# A minibinder against a gammaproteobacterial polyamine aminopropyltransferase

The target is polyamine aminopropyltransferase from Gammaproteobacteria.

Target sequence: MSKRFIETLYKTYGQSFIVDEILFESKTDHQHLIIFNNEQFGRVMALDGVIQTTEKDEFIYHEMLTHVPLFAHGNAKRVLIIGGGDGGILREVLRHPEVEHVTMVEIDQAVVDMCKQYFPKHSDGAFDDPRVNLVIDDGVDFIVNNTELYDVIISDSTDPEGPGEVLFSSRFYKGCKESLTEGGILATQNGVSFMQIDEVKTTFNRFEGLFTDRWFYAAPVPTYIGGIMTLAWGTDNEALRQQSVEEIRERFTQSNIKTRYYTPELHVASFALPQYVVDVLK

Starting binder sequence: SREELMKKIEEVVDKMWDVEHKLRRDKNLDKETRRKLLEEFKELLEELKKLFEEMIDSSDDPSERKEIREMQDEVMDWYEEELEKFEEEQ

A model of the two together, with the target as the first chain:
């Protein structure tokens, strides 16, 4: 019988993977990290029973979280990444020729080192790019104390947890807003639509009063199950979300960026949300 | 009620944000204005502490009191670290 990894993100629903080979496993009373091989997905990382990333489907998530805000902005020179220690977002940001500076904030150097060792193609050398300033710090602490401005902020970080979560999450988004240039864009990971609809509702409410345009776009990531992965969008330039396919295609073509998932059509279409999602955006 | 106290806490945190923003972002603050902002921050921090204590005192449930105490500790520790940073920048 083949050994199987069983995802436990949801109590009553989950995916499973054949474990072809365990490449790394660390289990303590407080944490269980496992990295294993799977024929369909390549290397798979799971933390505490929950899939974090895979070699073969990561491009969908990283391309959509990155290219939508960057092509929508059209001239992002300074980019801030919060989290994303596997380097996939960093890799995609650096492909944009107008980008002159990227600050990436990650809480633990060991996360970056682990991903470079076991998932080298996620970053594909991006951490060595001279435009990159890697900062080891807590994301909330960094953004609250930040005085530099960025054209696009991309957050691939979970909200703060613990008893003060509500207060720290509000401060995080306020810090992001204050760190944006005029008309800049915040894009942040969010919940899977069907199973985690409360996360969509919560983030929408937290953007209230911060951004003139607060919305979501979606990407179907195979290993982020339970609906469609939503990505939160915030900006004070309402026109950026309403650009035509033709406008986005012109920028995409001029960039010479070759993608595996992102297209100008998908960019525009990804903001069209299912009715049950739209119903919580009040 | 706990809900009413939580709203007051959120209001104090919003006011603290405004003070923090000025301390972090206005590079032309004179010493007297900066000192007054630090005094305001300390007053808000004391008000915040009193609101957490009032929330704890209004609860008869030991599990709820523990939860609120943990929230107080986490939030107050964070703000006290921020205050220390602001004072070192003088």
């Amino acid at each position: 019988m083949s050994k199987r990894f069983i995802e436990t993100l949801y109590k009553t629903y989950g995916q499973s993977f054949i474990v072809d080979e365990i490449l790394f496993e660390s289990k303590t009373d407080h944490q269980h990290l496992i990295i294993f091989n799977n024929e369909q997905f390549g290397r798979v990382m799971a933390l505490d029973g929950v899939i974090q990333t895979t070699e073969k489907d990561e491009f969908i998530y990283h391309e959509m979280l990155t290219h939508v805000p960057l092509f929508a902005h059209g001239n992002a020179k300074r980019v801030l990444i919060i989290g994303g220690g596997d380097g996939g977002i960093l890799r995609e940001v650096l492909r944009h020729p107008e980008v002159e500076h990227v600050t990436m904030v990650e809480i633990d150097q060991a996360v970056v080192d682990m991903c470079k060792q076991y998932f080298p193609k996620h970053s594909d050398g991006a951490f060595d790019d001279p435009r990159v300033n890697l900062v080891i710090d807590d994301g909330v602490d960094f953004i609250v104390n930040n005085t530099e401005l960025y054209d696009v902020i991309i957050s691939d970080s979970t909200d703060p947890e613990g008893p003060g979560e509500v207060l720290f999450s509000s401060r995080f988004y306020k810090g992001c807003k204050e760190s944006l240039t005029e008309g800049g864009i915040l894009a942040t990971q969010n919940g899977v639509s069907f199973m985690q609809i409360d996360e969509v509702k919560t983030t929408f409410n937290r953007f209230e009063g911060l951004f003139t345009d607060r919305w979501f776009y979606a990407a179907p990531v195979p290993t982020y199950i339970g609906g469609i992965m939503t990505l939160a969008w915030g900006t004070d330039n309402e026109a950026l979300r309403q650009q035509s396919v033709e406008e986005i295609r012109e920028r995409f073509t001029q960039s010479n960026i070759k993608t595996r998932y992102y297209t100008p059509e998908l960019h525009v279409a990804s903001f069209a949300l299912p009715q049950y999602v739209v119903d919580v955006l009040k | 009620s706990r809900e009413e106290l939580m709203k007051k806490i959120e209001e104090v945190v919003d006011k603290m944000w405004d003070v923090e923003h000025k301390l972090r972002r206005d590079k032309n603050l004179d010493k007297e204005t900066r000192r007054k902002l630090l005094e305001e921050f300390k007053e808000l921090l004391e008000e915040l502490k009193k609101l957490f204590e009032e929330m704890i005192d209004s609860s008869d449930d030991p599990s709820e009191r523990k939860e609120i105490r943990e929230m107080q500790d986490e939030v107050m520790d964070w703000y006290e670290e921020e205050l220390e940073k602001f004072e070192e920048e003088q």

All structures and binding effects described here come from prediction, not measurement.

## The proline contact and the binder's tryptophans

Carrying E70L, the binder was predicted to bind much like the starting design. The glutamate on its helix 3 had rested against the target's P163, and leucine did the same, suggesting that this contact had little use for the charge. The starting sequence remained the working design.

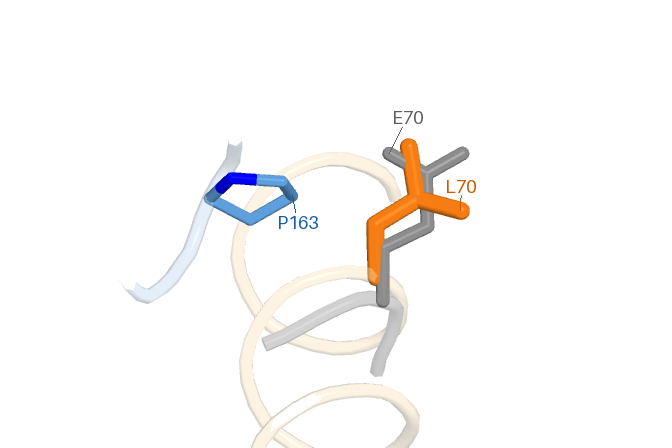
E70L beside the target's P163, with the old side chain in gray, the new one in orange and target residues in blue. These views use one predicted model apiece and draw its polar contacts as dashes; a bond that most other predictions lack is treated as absent in the text.

For W17F/W78M, the computed verdict was neutral. On binder helix 1, F17 kept the tryptophan's packing against the target's V144, K174, G175 and E178, but not R171. On helix 3, M78 still lay against the target's F168 and R171, giving up V144 and a hydrogen bond to D141. The binder's Y79 lost its hydrogen bond to target R171, while its D14 gained a neighbour on target K174 as D18 formed a salt bridge there. Gains and losses may have cancelled, and neither edit was kept.

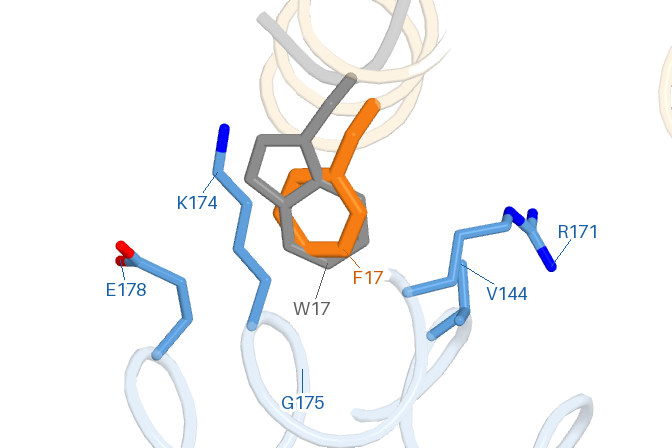
W17F with the target's V144, R171, K174, G175 and E178.

For predicted binding, W78M/E81K/E84R was beneficial, and this mutant became the working design. M78 made the same reduced contacts as before. Further along binder helix 3, E81 had made no lasting contact, whereas K81 formed a salt bridge with the target's D141; position 84 stayed unengaged. A positive partner for that aspartate plausibly made up for the lost tryptophan hydrogen bond, although no edit was isolated.

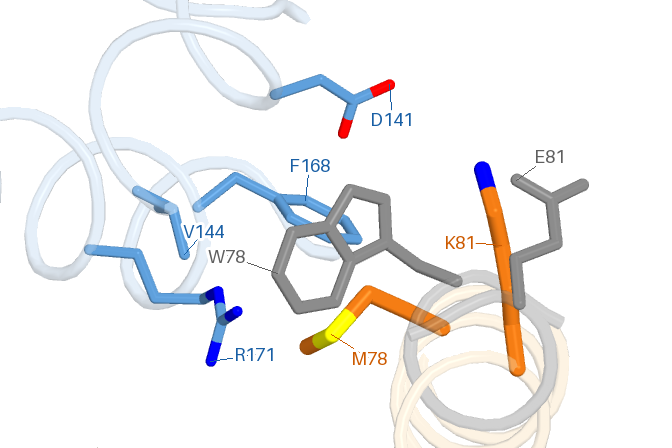
W78M and E81K with the target's D141, V144, F168 and R171.

## Around the target's V144, F168 and R171

R24K probably impaired binding, according to the prediction, and was dropped. The arginine on binder helix 1 had packed against the target's V144. Lysine traded that for a hydrogen bond to target N145 and remained near the like-charged R171, while the binder's K81 lost its bridge to target D141. Since the charge was unchanged, arginine's reach and broad guanidinium group seemed to matter.

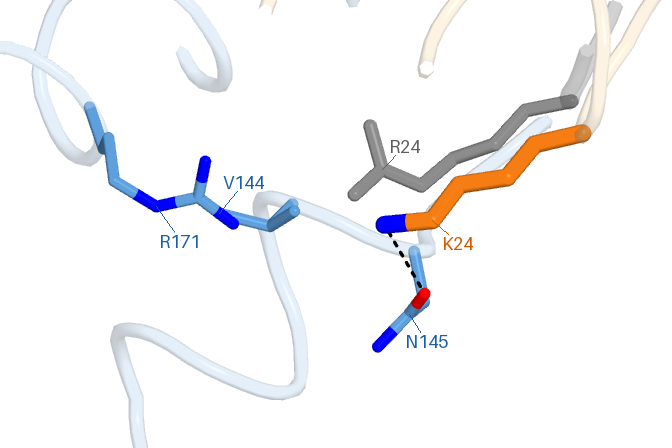
R24K with the target's V144, N145 and R171.

Under E67R/E74D/V75I, all on binder helix 3, the modelled interface became weaker. E74 had packed against the target's P163 and F168 and hydrogen-bonded to the G164 backbone; the shorter aspartate only grazed F168. R67 lost the glutamate's faint contact with target P163, while I75 added target F168 to its L167 contact. Shortening residue 74 was a plausible cause, but not a demonstrated one. The working design stood.

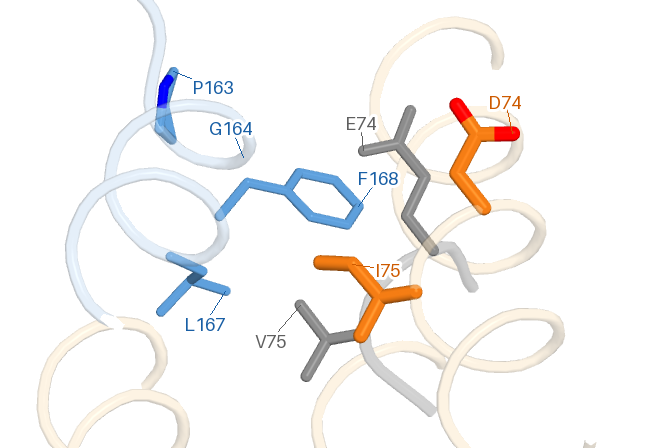
V75I and E74D with the target's P163, G164, L167 and F168.

Carrying E10D/E67R/E74K, the binder was expected to bind worse than the working design, so these edits were discarded. The binder's D10, replacing a glutamate that skimmed target V166 and L167, bridged to target R206, and its K74 bridged to target E165. But K74 kept only F168 of its former partners, R67 again made no stable contact, and the binder's M6 left target L167. The new charge pairs apparently could not offset the lost packing and backbone hydrogen bond.

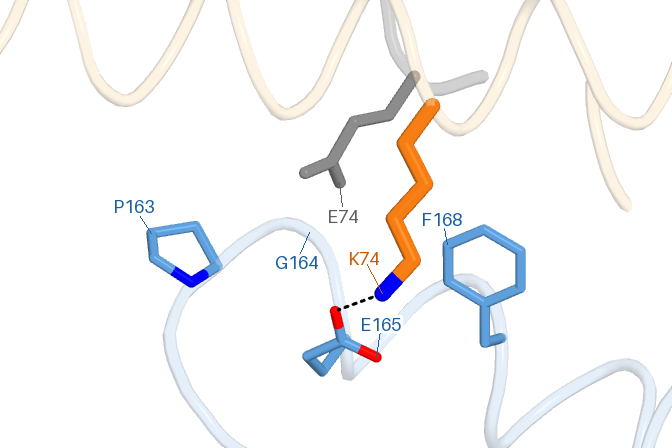
E74K with the target's P163, G164, E165 and F168.

The computed verdict on E20Y/M71L was a large loss. The binder's E20, on helix 1, had formed a salt bridge with the target's R171, and its M71, on helix 3, had packed against target P163. The mutant could not be placed reliably on the target, so its contacts were unknown. Removing the arginine's acidic partner was a reasonable suspect, though the branched leucine might also have fitted poorly. Neither edit went forward.

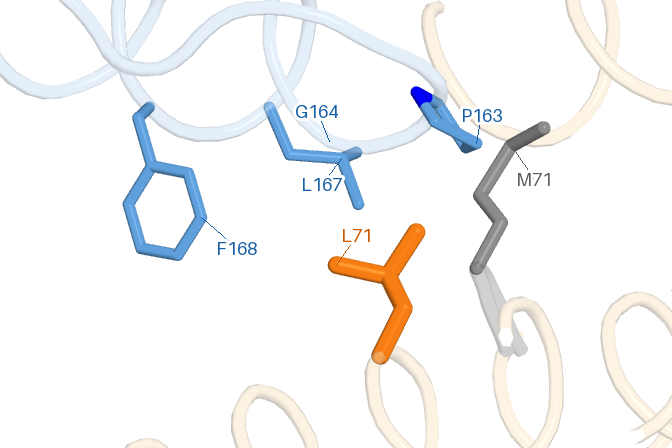
M71L with the target's P163, G164, L167 and F168.

For modelled binding, E67D was neutral and was not adopted. Both acids only brushed the target's P163, so side-chain length seemed unimportant at this peripheral binder position.

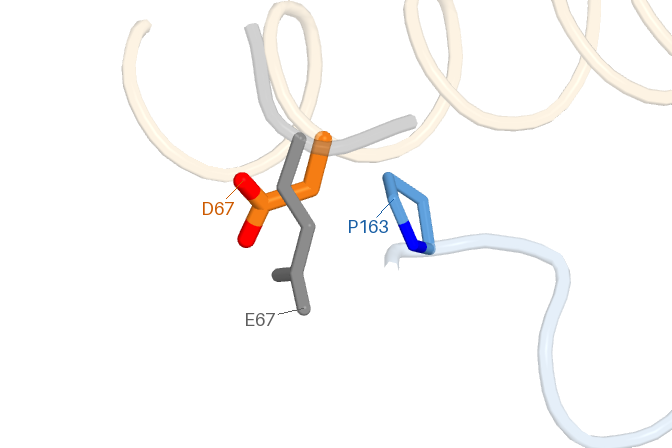
E67D beside the target's P163.

## The edge at the target's N145 and N146

E10W/R25Y probably weakened binding in the model and was set aside. On binder helix 1, W10 packed against the target's V166, L167 and S170, but the binder's M6 came off L167. Y25 kept the arginine's hydrogen bond to the target's N146 backbone, added one to the V144 backbone and packed against N146 and T147, while losing the salt bridge to E178. The aromatic rings offered more contact, yet perhaps too little to repay what they displaced.

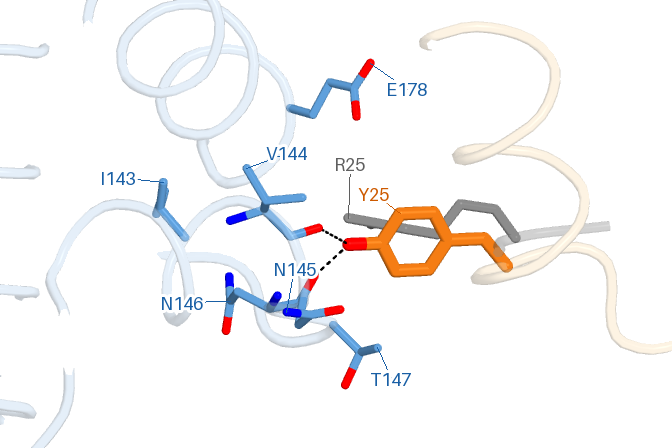
R25Y with the target's I143 through T147 and E178.

Under R25K/E82Q, the predicted interface became stronger, making this the working design. The binder's K25 only grazed target N146 and E178, but its R24 took over the E178 salt bridge and no longer sat close to target R171. On helix 3, E82 had hardly reached R171, whereas Q82 hydrogen-bonded to target N145. The gain could have come from the better-placed R24, from a neutral amide replacing an acid near target D141, or from both.

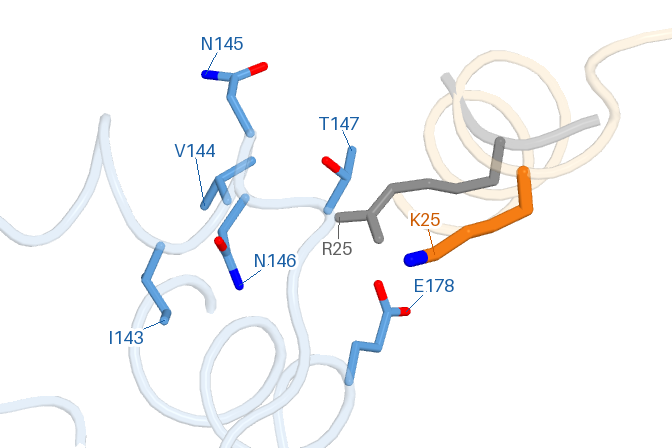
R25K with the target's I143 through T147 and E178.

Carrying K85R, the binder was predicted to bind better than the working design, and the edit was kept. Late in binder helix 3, lysine had bridged to the target's D141; arginine instead packed against target N145, and the binder's M71 gained contact with target G164. This single edit earned the credit, though the contacts did not clearly explain why giving up a salt bridge should help.

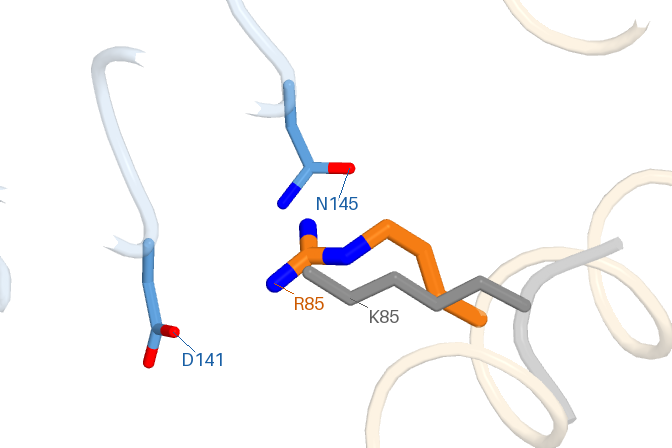
K85R with the target's D141 and N145.

For R24M/Q82H, the computed verdict was a large loss, and the working design stayed. The binder's M24 retained packing against target V144 and N145 but could not make arginine's hydrogen bond to the V144 backbone. H82 exchanged the hydrogen bond to target N145 for packing against V144. The binder's W17 also lost target E178, although its H21 gained packing there and its Y79 against target R171. Together with R24K, this suggested that neither charge nor packing alone could replace arginine, with the caveat that Q82H may have contributed.

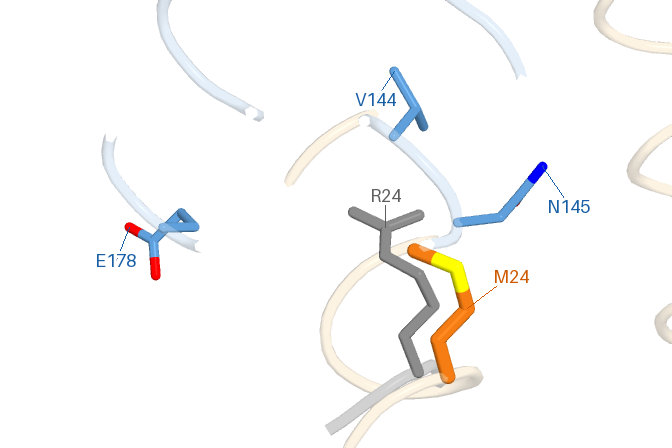
R24M with the target's V144, N145 and E178.

## The face of binder helix 1 and its neighbours

For predicted binding, I9V/F86Y was beneficial, and both edits entered the working design. On binder helix 1, the smaller V9 packed against the target's L167, which isoleucine had only skimmed. Position 86 on helix 3 made no steady contact in either form. The binder's W17 gained packing against target R171 and its R85 bridged to target D141, while its R24 left target N145. A subtle reseating of the helices might explain this, but neither edit could be credited alone.

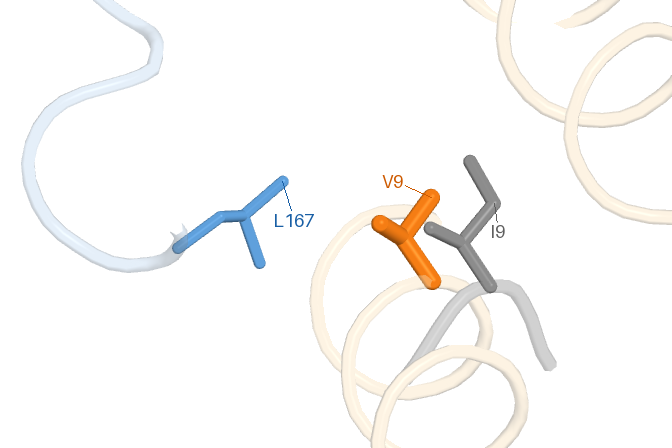
I9V beside the target's L167.

V13A/H21V probably made no difference to computed binding and was not kept. Binder position 13 only brushed target L167 either way, while V21 lost histidine's hydrogen bond to target E178. The binder's W17 and R24 also lost their polar links to E178, and W17 its packing against target R171. The contacts did not explain why these losses were tolerated.

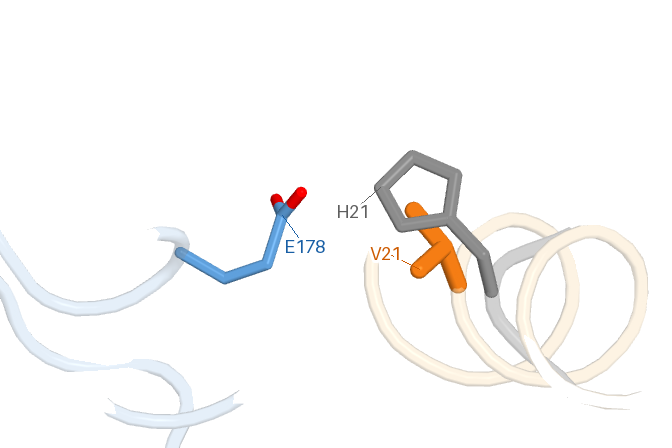
H21V beside the target's E178.

Under W17F/E67H, the modelled interface became weaker, so the working design was retained. The binder's F17 still packed against target K174 and E178 but lost V144 and R171, and had no ring NH to donate to E178. H67 packed against target P163 as glutamate had. The binder's E70 and E74 gained contacts around target P163 and G164, while its M71 lost G164 and its R85 the bridge to target D141. Since W17F had appeared in a neutral mutant earlier, any cost seemed to depend on context, or lay with E67H.

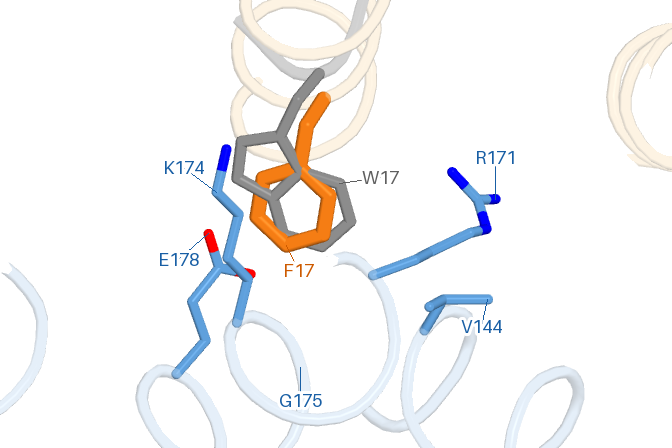
W17F with the target's V144, R171, K174, G175 and E178.

Carrying E10S/E20K, the binder was predicted to bind far worse than the working design, and both edits were dropped. No trustworthy bound arrangement emerged. The binder's E10 had made only glancing contact with target V166 and L167, whereas E20K put a positive charge where an acid had paired with target R171. With E20Y/M71L, this pointed to the importance of that salt bridge, though E20 was never changed alone.

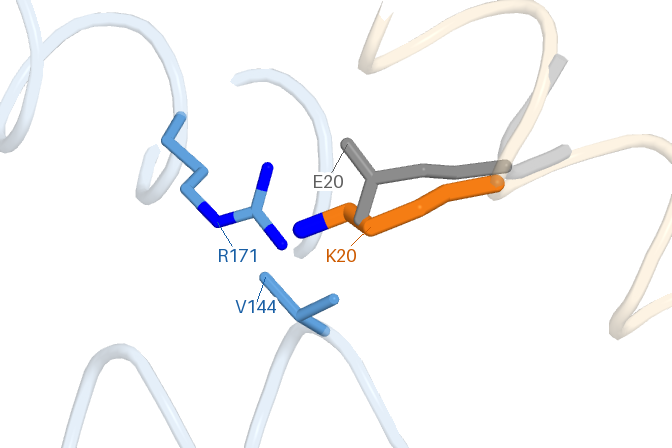
E20K laid onto the earlier design's pose, with the target's V144 and R171.

The computed verdict on H21V/R85Y was a loss, leaving the working design unchanged. The binder's Y85 packed against target N145 but could not form arginine's salt bridge to D141. V21 packed against target E178, to which H21, W17 and R24 had made polar links, all now gone. The binder's K25 and E74 gained hydrogen bonds to the target backbone, while its M71 left target G164. Because H21V had been tolerated alongside V13A, R85Y was the likelier cause.

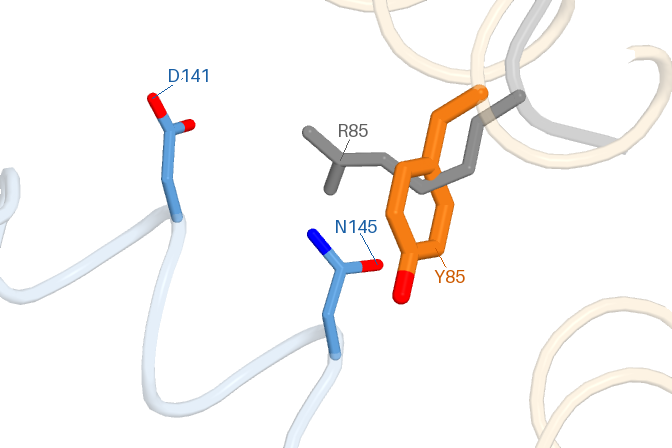
R85Y with the target's D141 and N145.

## The interface as a whole

The best design carried I9V/R25K/W78M/E81K/E82Q/E84R/K85R/F86Y. It had a confidently modelled interface and was predicted to bind far better than the start.

Final binder sequence: SREELMKKVEEVVDKMWDVEHKLRKDKNLDKETRRKLLEEFKELLEELKKLFEEMIDSSDDPSERKEIREMQDEVMDMYEKQLRRYEEEQ

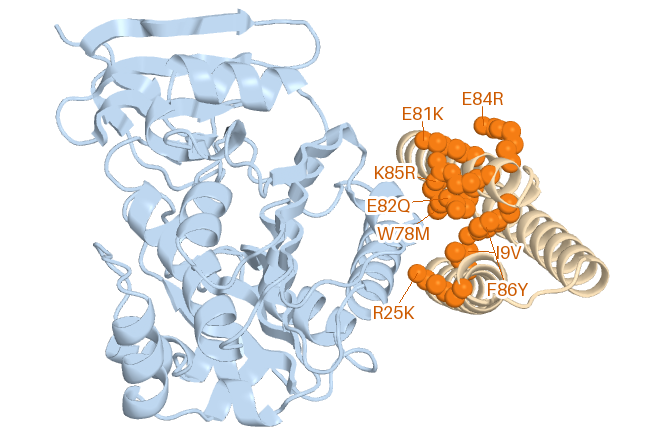
The final complex, with the target in pale blue, the binder in pale orange and side chains that differ from the start as orange spheres.

The predictions favored nonpolar side chains over the target's P163, L167 and F168, supplied by the binder's V9, M71, V75 and M78, with the full-length E74 also against F168. On binder helix 1, they favored tryptophan at 17 spanning target V144, R171, K174 and E178, acids at 14 and 20 facing target K174 and R171, and arginine at 24 reaching target V144 and E178. On helix 3, they favored positive residues at 81 and 85 near target D141, and a neutral amide at 82 for target N145.

Binder positions 13, 21 and 70 appeared more forgiving, and 67 accepted either acid. The changes to avoid, on this evidence, were replacing the binder's E20 or R24, shortening or reversing the charge of E74, and putting an aromatic ring at 85, although only R24K was tested in isolation. Extra salt bridges or bulkier packing did not ensure a predicted gain when established contacts were lost.